The surface we are looking at belongs to a lipoyl-binding domain-containing protein from Thermus. Our antibody Fv covers a patch of its strands and loops, where hydrophobic side chains lie among glutamines and charged residues.

Here is the target: MALKPILMPQLGLTMEEGTFQGFLKGVGEAFRKGEPLFQVETDKALVAVEAEADGVLKEVLAEVGRTYPVGAVLGRYEEVKG

Here is the starting binder: VH: QVQLQESGPGLVKPSETLSLTCTVSGFSVSRYRLHWVRQAPGKGLEWLGVIQTSGRTTYNTPFTSRLTISVDTSKNQFSLKLSSVTAADTAVYYCARVLPAAFDHWGQGTLVTVSS VL: EIVLTQSPDFQSVTPKEKVTITCRASQSVSNLLHWYQQKPDQSPKLLIKHASTLLSGIPSRFSGSGSGTDFTLTINSLEAEDAATYYCQQGLTFEPTFGQGTKLEIK

A model of the two together, with the target as the first chain:
Amino acid sequence: MALKPILMPQLGLTMEEGTFQGFLKGVGEAFRKGEPLFQVETDKALVAVEAEADGVLKEVLAEVGRTYPVGAVLGRYEEVKG
Amino acid sequence: QVQLQESGPGLVKPSETLSLTCTVSGFSVSRYRLHWVRQAPGKGLEWLGVIQTSGRTTYNTPFTSRLTISVDTSKNQFSLKLSSVTAADTAVYYCARVLPAAFDHWGQGTLVTVSS
Amino acid sequence: EIVLTQSPDFQSVTPKEKVTITCRASQSVSNLLHWYQQKPDQSPKLLIKHASTLLSGIPSRFSGSGSGTDFTLTINSLEAEDAATYYCQQGLTFEPTFGQGTKLEIK
Repeated sequence: MALKPILMPQLGLTMEEGTFQGFLKGVGEAFRKGEPLFQVETDKALVAVEAEADGVLKEVLAEVGRTYPVGAVLGRYEEVKG
Repeated sequence: QVQLQESGPGLVKPSETLSLTCTVSGFSVSRYRLHWVRQAPGKGLEWLGVIQTSGRTTYNTPFTSRLTISVDTSKNQFSLKLSSVTAADTAVYYCARVLPAAFDHWGQGTLVTVSS
Repeated sequence: EIVLTQSPDFQSVTPKEKVTITCRASQSVSNLLHWYQQKPDQSPKLLIKHASTLLSGIPSRFSGSGSGTDFTLTINSLEAEDAATYYCQQGLTFEPTFGQGTKLEIK
């Protein structure tokens, strides 16, 4: 079963990178579409990024306080069909 | 083990600058958003400001002209300076860490009295 | 600024009673609402994060609920050591805000 990636989003038109501030869920914890899943610090804002689907967090690959480019894989989840 | 410890003078004269240092262990000051919060005797919690992992600061509006928060990564410390103090600045001052979204670790607090 | 309003400001309570404290946010904070306990002469202690997640070592008589703008902290069977001031805090924005506090005293 393939896990789906959680990517650093583009949170502004000119954004090239953001600082990962942590997942709001632990590994093995379920989340619902629209629920805040992780936070990103940009040069302008702290953004709570919402989950795009129901799922279970399976891997945490990003480190808190480290900067990642847009599109970098921060973690992976298993999608739960609803 | 994550720990935060405030230090600095307990008494500051009116019109002078209040200066405090938070020494941390168990994590790097460069990796977390770090906050100062104070509490006047018998009152609620008042957020003062934050230094972000980028080094950018954001201060609560009433303090923007008087407050400076800075970090010293070589000593694993961050600090607060509050200029032109009055008796209204008498409070317990806390340093605290946020991750994720909640203040998960606080220092024990240090009372600063502003008096002649 | 997101304003958090707690209710009640003060409550005198009898041991073993159920106690409910509310926190209302001026705009949605999703589930990024946290609860702290502060005993006299101590720093605040995080009890509940993300509206309902109980921290390790916190007694199971504490629980939290709510989402969006309306949140509740419940102490199911009050114990004497629970006499303290309780604060809610939103973590949605760079500028965290705290409720004004709810003081619980034992009768």

Every structure and every effect on binding here is computed, not measured. Binder residues carry HC or LC for heavy or light chain, and all others are the target's. Numbering is sequential along each chain.

## Mutant 1

HC T53Q with LC H50D appears to impair predicted binding relative to the starting design, our running best. HC T53 in CDR-H2 hydrogen-bonds to target E41, while LC H50 in CDR-L2 rests against L24 and bonds to its backbone. The mutant cannot be placed reliably, so we can only suspect that these bonds suffer.

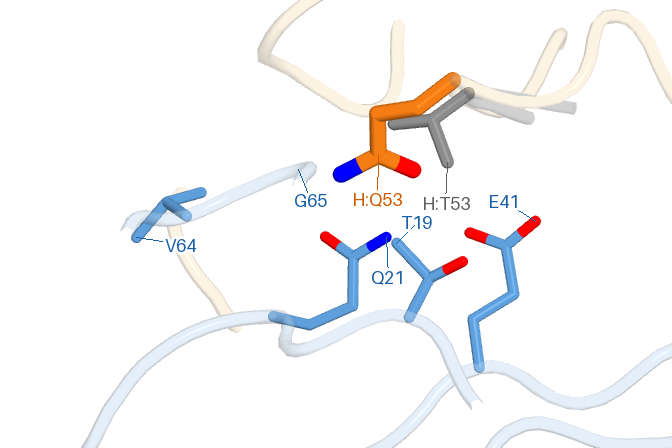
HC T53Q is overlaid on the earlier pose near target Q21, E41 and V64, with the old side chain gray, the new orange and target residues blue. The close-ups each come from a single predicted structure, whose polar contacts are dashed; the description keeps to bonds found in a majority of the models.

## Mutant 2

Where LC T93Y and LC F94Q are made in CDR-L3, predicted affinity is roughly preserved. LC T93 grazes L46, and tyrosine finds no lasting partner. LC F94 lies against E41, A45 and L46, whereas glutamine only brushes the surface. LC S30 also leaves P36, but a new hydrogen bond from the HC A101 backbone to Q39 may compensate. We keep neither edit.

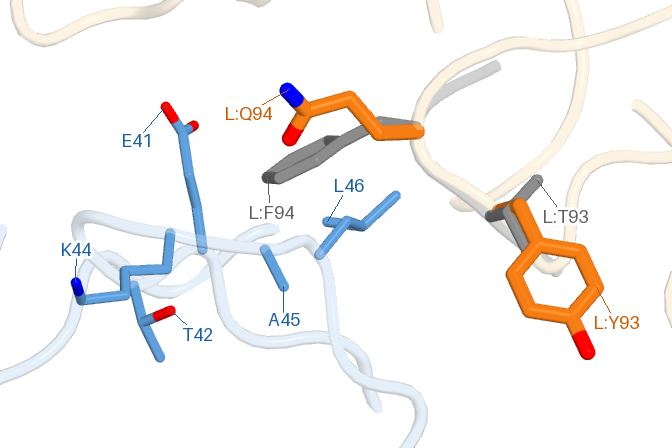
LC T93Y and LC F94Q are shown with target E41, A45 and L46.

## Mutant 3

According to the structural model, HC A101H with LC L32W greatly decreases binding. HC A101 in CDR-H3 sits just within reach of L24 and Q39, and LC L32 in CDR-L1 nestles against L24 and P36. Both replacements are bulkier, so crowding is plausible, though we have no dependable pose to check.

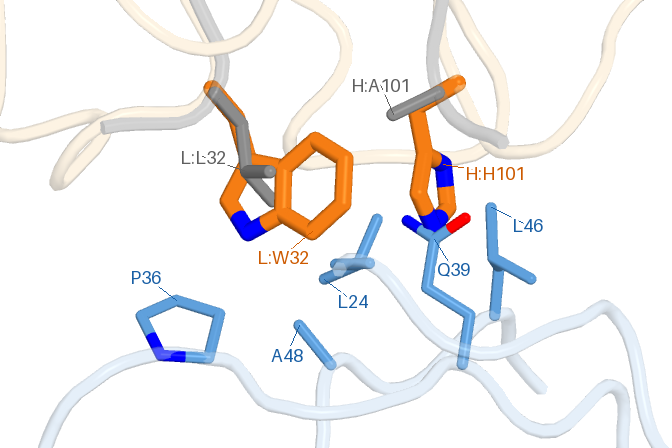
HC A101H and LC L32W are overlaid on the earlier pose near target L24, P36 and Q39.

## Mutant 4

HC R31K with HC R33F appears to impair predicted binding severely. In CDR-H1, HC R31 forms a salt bridge with E63 and bonds to the V64 backbone, while HC R33 leans on L46. Lysine keeps the charge, whereas phenylalanine gives up both charge and hydrogen bonding. That makes HC R33F the likelier culprit, but the new arrangement is uncertain.

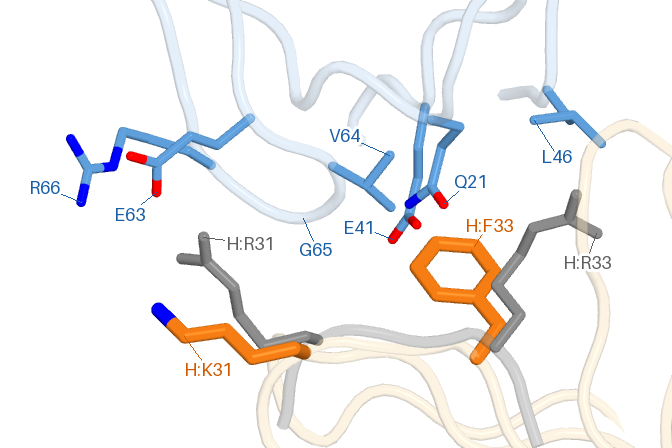
HC R31K and HC R33F are overlaid on the earlier pose near target L46, E63 and V64.

## Mutant 5

Where HC T53K and HC A101S are made, modelled affinity falls sharply. A long lysine replaces the threonine bonded to E41, and a hydroxyl arrives near L24 and Q39. No trustworthy pose emerges. Putting a positive charge near a glutamate evidently guarantees nothing, perhaps because reach matters too.

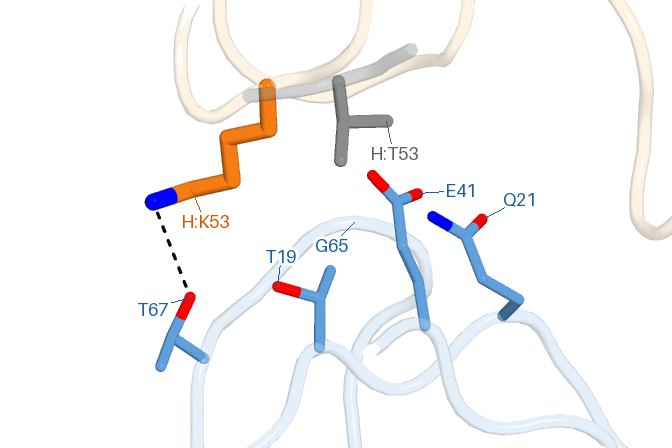
HC T53K is shown with target T19, Q21 and E41.

## Mutant 6

According to the model, HC Q52S with HC T53I decreases binding. Both original residues meet E41, the glutamine by packing and the threonine by a hydrogen bond. Serine is shorter and isoleucine has no hydroxyl, so CDR-H2 may lose its hold, although the new contacts are unresolved.

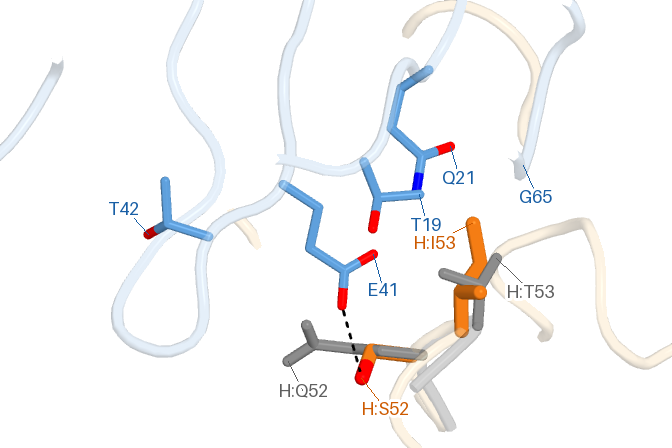
HC Q52S and HC T53I are shown with target Q21, E41 and T42.

## Mutant 7

HC T53Q with HC P100L appears to weaken computed binding. The E41 hydrogen bond is again at stake, now alongside the contact between HC P100 in CDR-H3 and L24. Without a reliable pose we cannot divide the blame, but every mutant so far that replaces HC T53 loses ground.

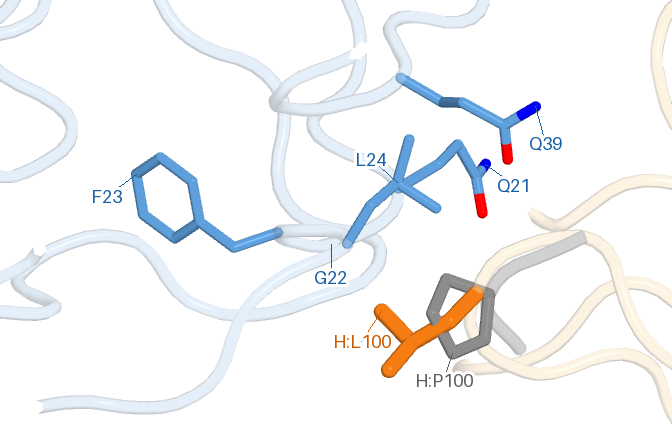
HC P100L is overlaid on the earlier pose near target F23, L24 and Q39.

## Mutant 8

Where HC R33Q and LC F94M are made, predicted affinity drops steeply. Both original side chains press on L46, and the model cannot settle on a placement without them. Since mutant 2 tolerates losing LC F94, while mutant 4 also replaces HC R33 and fares badly, suspicion falls on the arginine.

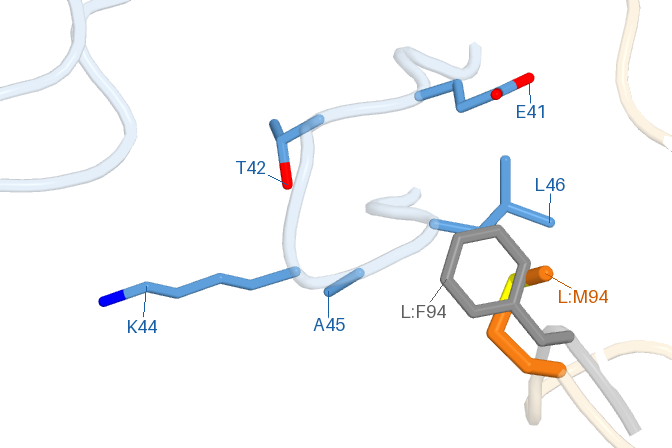
LC F94M is overlaid on the earlier pose near target E41, A45 and L46.

## Mutant 9

According to the structural model, HC R31K with HC R56S leaves binding essentially unaffected. Lysine keeps the E63 salt bridge but not the bond to the V64 backbone. In CDR-H2, serine gives up the arginine's packing and backbone bond at D43, while HC P100 gains contact with F23. The lost contacts seem dispensable here, and the starting design remains the running best.

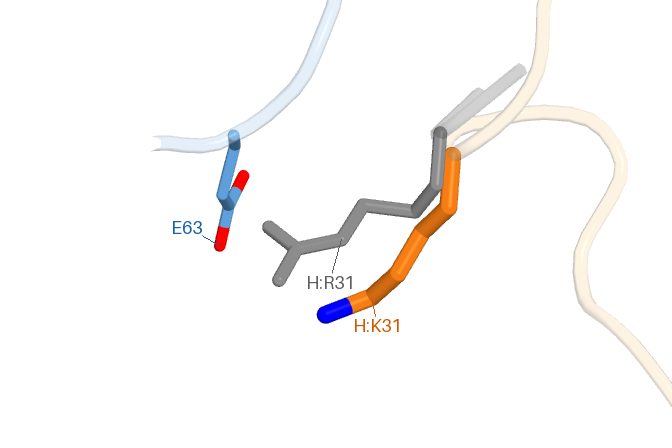
HC R31K is shown with target E63, the old binder overlaid on the new pose.

## Mutant 10

HC T53I with HC P100M appears to impair modelled binding badly. Isoleucine cannot make the threonine's bond to E41, and flexible methionine replaces the rigid proline against L24. Either could matter, and the pose is too uncertain to tell us more.

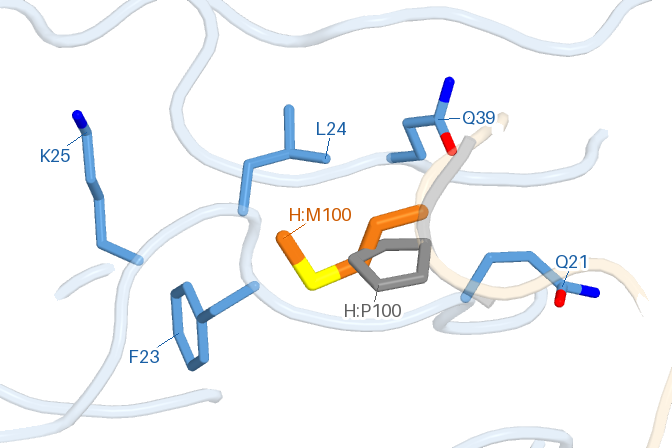
HC P100M is overlaid on the earlier pose near target F23, L24 and K25.

## Mutant 11

Where HC P100Q and LC L55Q are made, predicted affinity climbs substantially. Proline rests on L24 alone, while glutamine also lies along K25 and hydrogen-bonds to its backbone. HC R33 trades its L46 contact for a hydrogen bond to Q39, HC R31 releases the V64 backbone, and HC Q52 stops packing against E41.

LC position 55, in CDR-L2, has no stable contact before or after. The longer reach of CDR-H3 is therefore the likelier explanation, though the edits are not separated. Both enter the new running best.

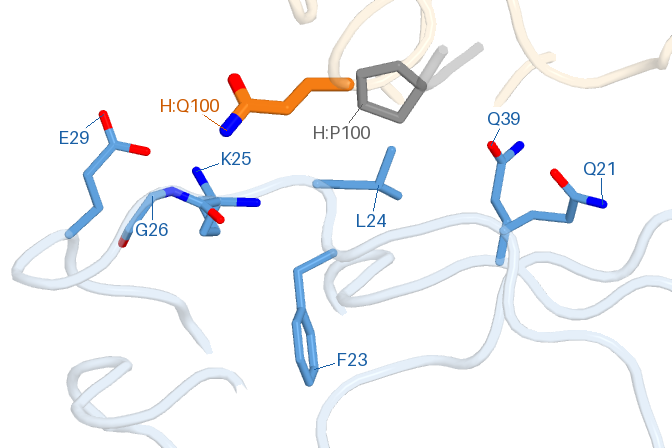
HC P100Q is shown with target F23, L24, K25 and G26.

## Mutant 12

According to the model, LC N31F with LC L92D greatly decreases binding. LC N31 in CDR-L1 hydrogen-bonds to E35 and touches P36, while LC L92 in CDR-L3 skims Q39, L46 and A48. No convincing pose results. Phenylalanine cannot supply that bond, and aspartate may be unwelcome beside nonpolar side chains.

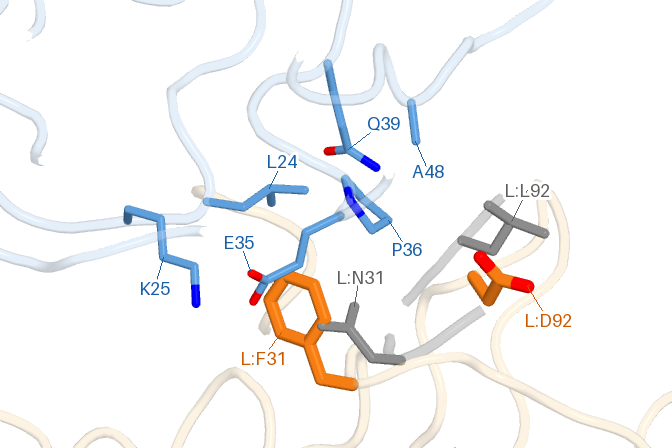
LC N31F and LC L92D are shown with target E35, P36, Q39 and A48.

## Mutant 13

HC R31K with HC Q52T appears to improve predicted binding. The E63 salt bridge gives way to a glancing lysine contact. HC Q52, by now bonded to Q21, becomes a threonine that only grazes E41, and neighbouring HC T53 takes up a bond to Q21. A shorter side chain may let CDR-H2 settle, but the contacts do not clearly explain the gain. We carry both edits forward.

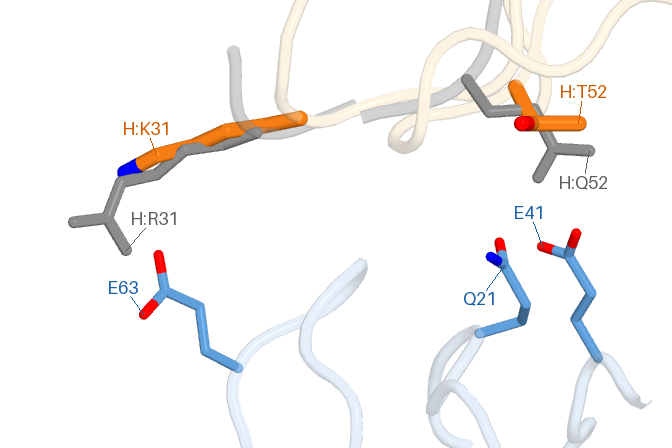
HC R31K and HC Q52T are shown with target Q21, E41 and E63.

## Mutant 14

Where LC N31V and LC L92F are made, expected affinity plunges. Valine cannot hydrogen-bond to E35, and phenylalanine adds bulk where leucine lightly meets Q39, L46 and A48. The binder's placement is unclear. As in mutant 12, losing the E35 bond is a plausible cause, but these two positions change together both times.

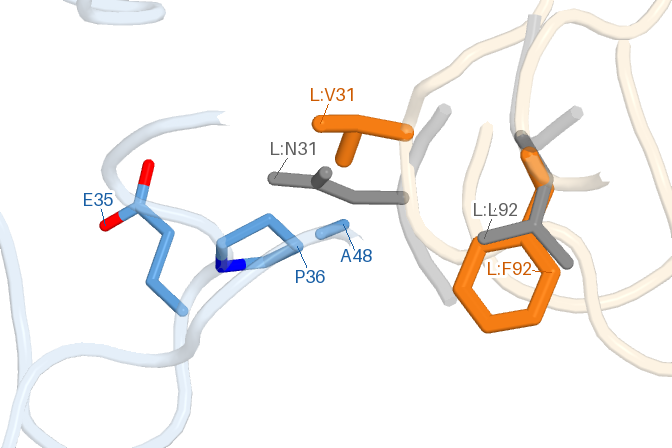
LC N31V and LC L92F are shown with target E35, P36 and A48.

## Mutant 15

According to the structural model, HC K31N with HC Q100F decreases binding. In the running best HC Q100 packs only against L24, whereas phenylalanine spans F23 through G26. CDR-H2 also gains contacts at V64 and E41, so broader contact does not explain the result. Asparagine, however, loses the lysine's light touch on E63, and removing positive charge there may outweigh the extra packing.

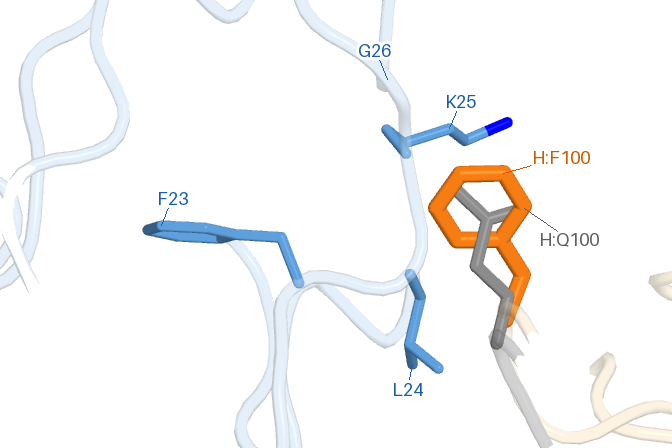
HC Q100F is shown with target F23, L24, K25 and G26.

## Mutant 16

LC S30F with LC G91I appears to impair computed binding. In CDR-L1, phenylalanine keeps the serine's contact with P36 and adds E50. In CDR-L3, though, the glycine's backbone hydrogen bond to Q39 disappears, leaving only a faint contact. A branched side chain may keep that backbone from approaching closely.

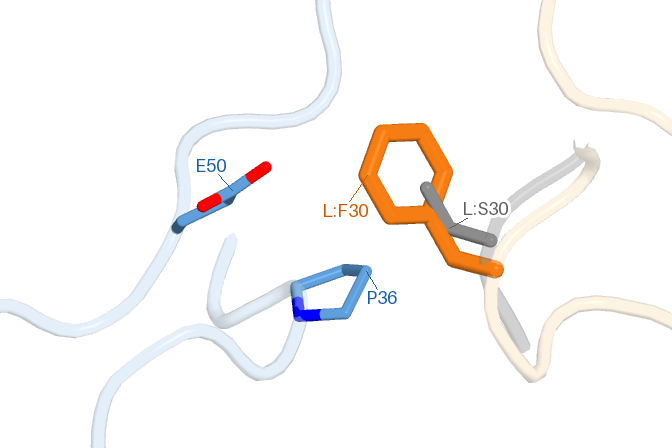
LC S30F is shown with target P36 and E50.

## Mutant 17

Where HC T57I and HC Q100Y are made, predicted affinity climbs. Tyrosine extends the glutamine's L24 contact across F23, L24, K25 and G26, and HC T53 shifts its packing from G65 to V64. HC position 57 in CDR-H2 has no persistent contact either way.

A broad ring plausibly suits this target loop. Unlike mutant 15, this one retains HC K31, has a ring hydroxyl and carries HC I57, any of which could account for the difference. Both edits join the running best.

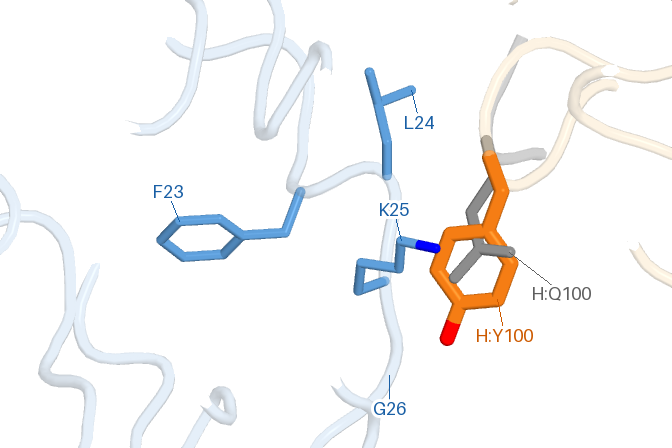
HC Q100Y is shown with target F23, L24, K25 and G26.

## Mutant 18

According to the model, HC Y100Q with LC F94W leaves binding about the same. Glutamine covers just L24 and K25, while tryptophan keeps E41 and L46 and exchanges A45 for Q21. The larger LC ring may offset the smaller HC footprint, or both edits may matter little. Neither is kept.

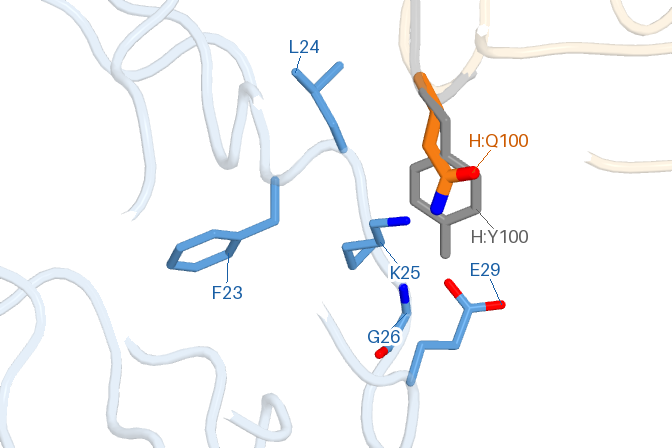
HC Y100Q is shown with target F23, L24, K25 and G26.

## What this target wants

The overall best is mutant 17, with a confidently modelled interface and far better predicted binding than the start. It carries HC R31K, HC Q52T, HC T57I, HC P100Y and LC L55Q.

Here is its sequence: VH: QVQLQESGPGLVKPSETLSLTCTVSGFSVSKYRLHWVRQAPGKGLEWLGVITTSGRITYNTPFTSRLTISVDTSKNQFSLKLSSVTAADTAVYYCARVLYAAFDHWGQGTLVTVSS VL: EIVLTQSPDFQSVTPKEKVTITCRASQSVSNLLHWYQQKPDQSPKLLIKHASTLQSGIPSRFSGSGSGTDFTLTINSLEAEDAATYYCQQGLTFEPTFGQGTKLEIK

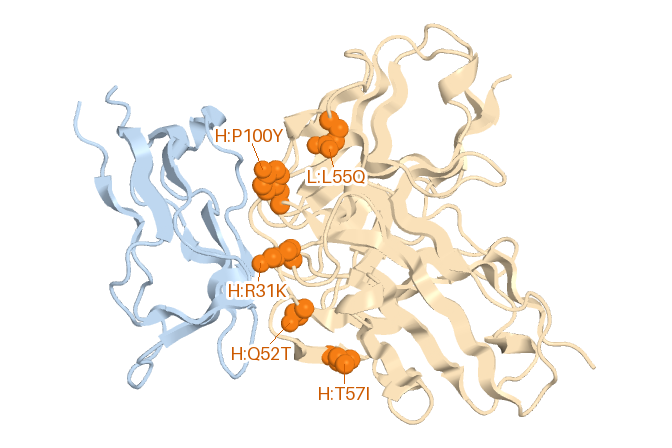
The final complex shows the target in pale blue and the binder in pale orange, with side chains that differ from the start as orange spheres.

Because the edits come in pairs, our lessons about single positions are inferences. The predictions favor tyrosine or glutamine at HC position 100, reaching along the target loop around L24 and K25. LC L32 and LC H50 also cover L24, and LC S30 meets P36. An aromatic ring at LC position 94 fits over E41 and L46, though glutamine is tolerated in one pairing.

Around that packing, the predictions favor polar partners. In the final model HC K31 forms a salt bridge with E63, and HC R33 and the LC G91 backbone bond to Q39. HC T53 bonds to Q21, and LC N31 to E35. HC S54 and HC R56 engage E41, although that arginine seems replaceable in the starting design.

The predictions disfavor replacing HC T53 or HC R33, removing the charge at HC position 31, making LC N31 hydrophobic, and adding bulk at LC G91, LC L32 or HC A101. They favor wider coverage of the L24 loop, provided the surrounding polar partners stay in place.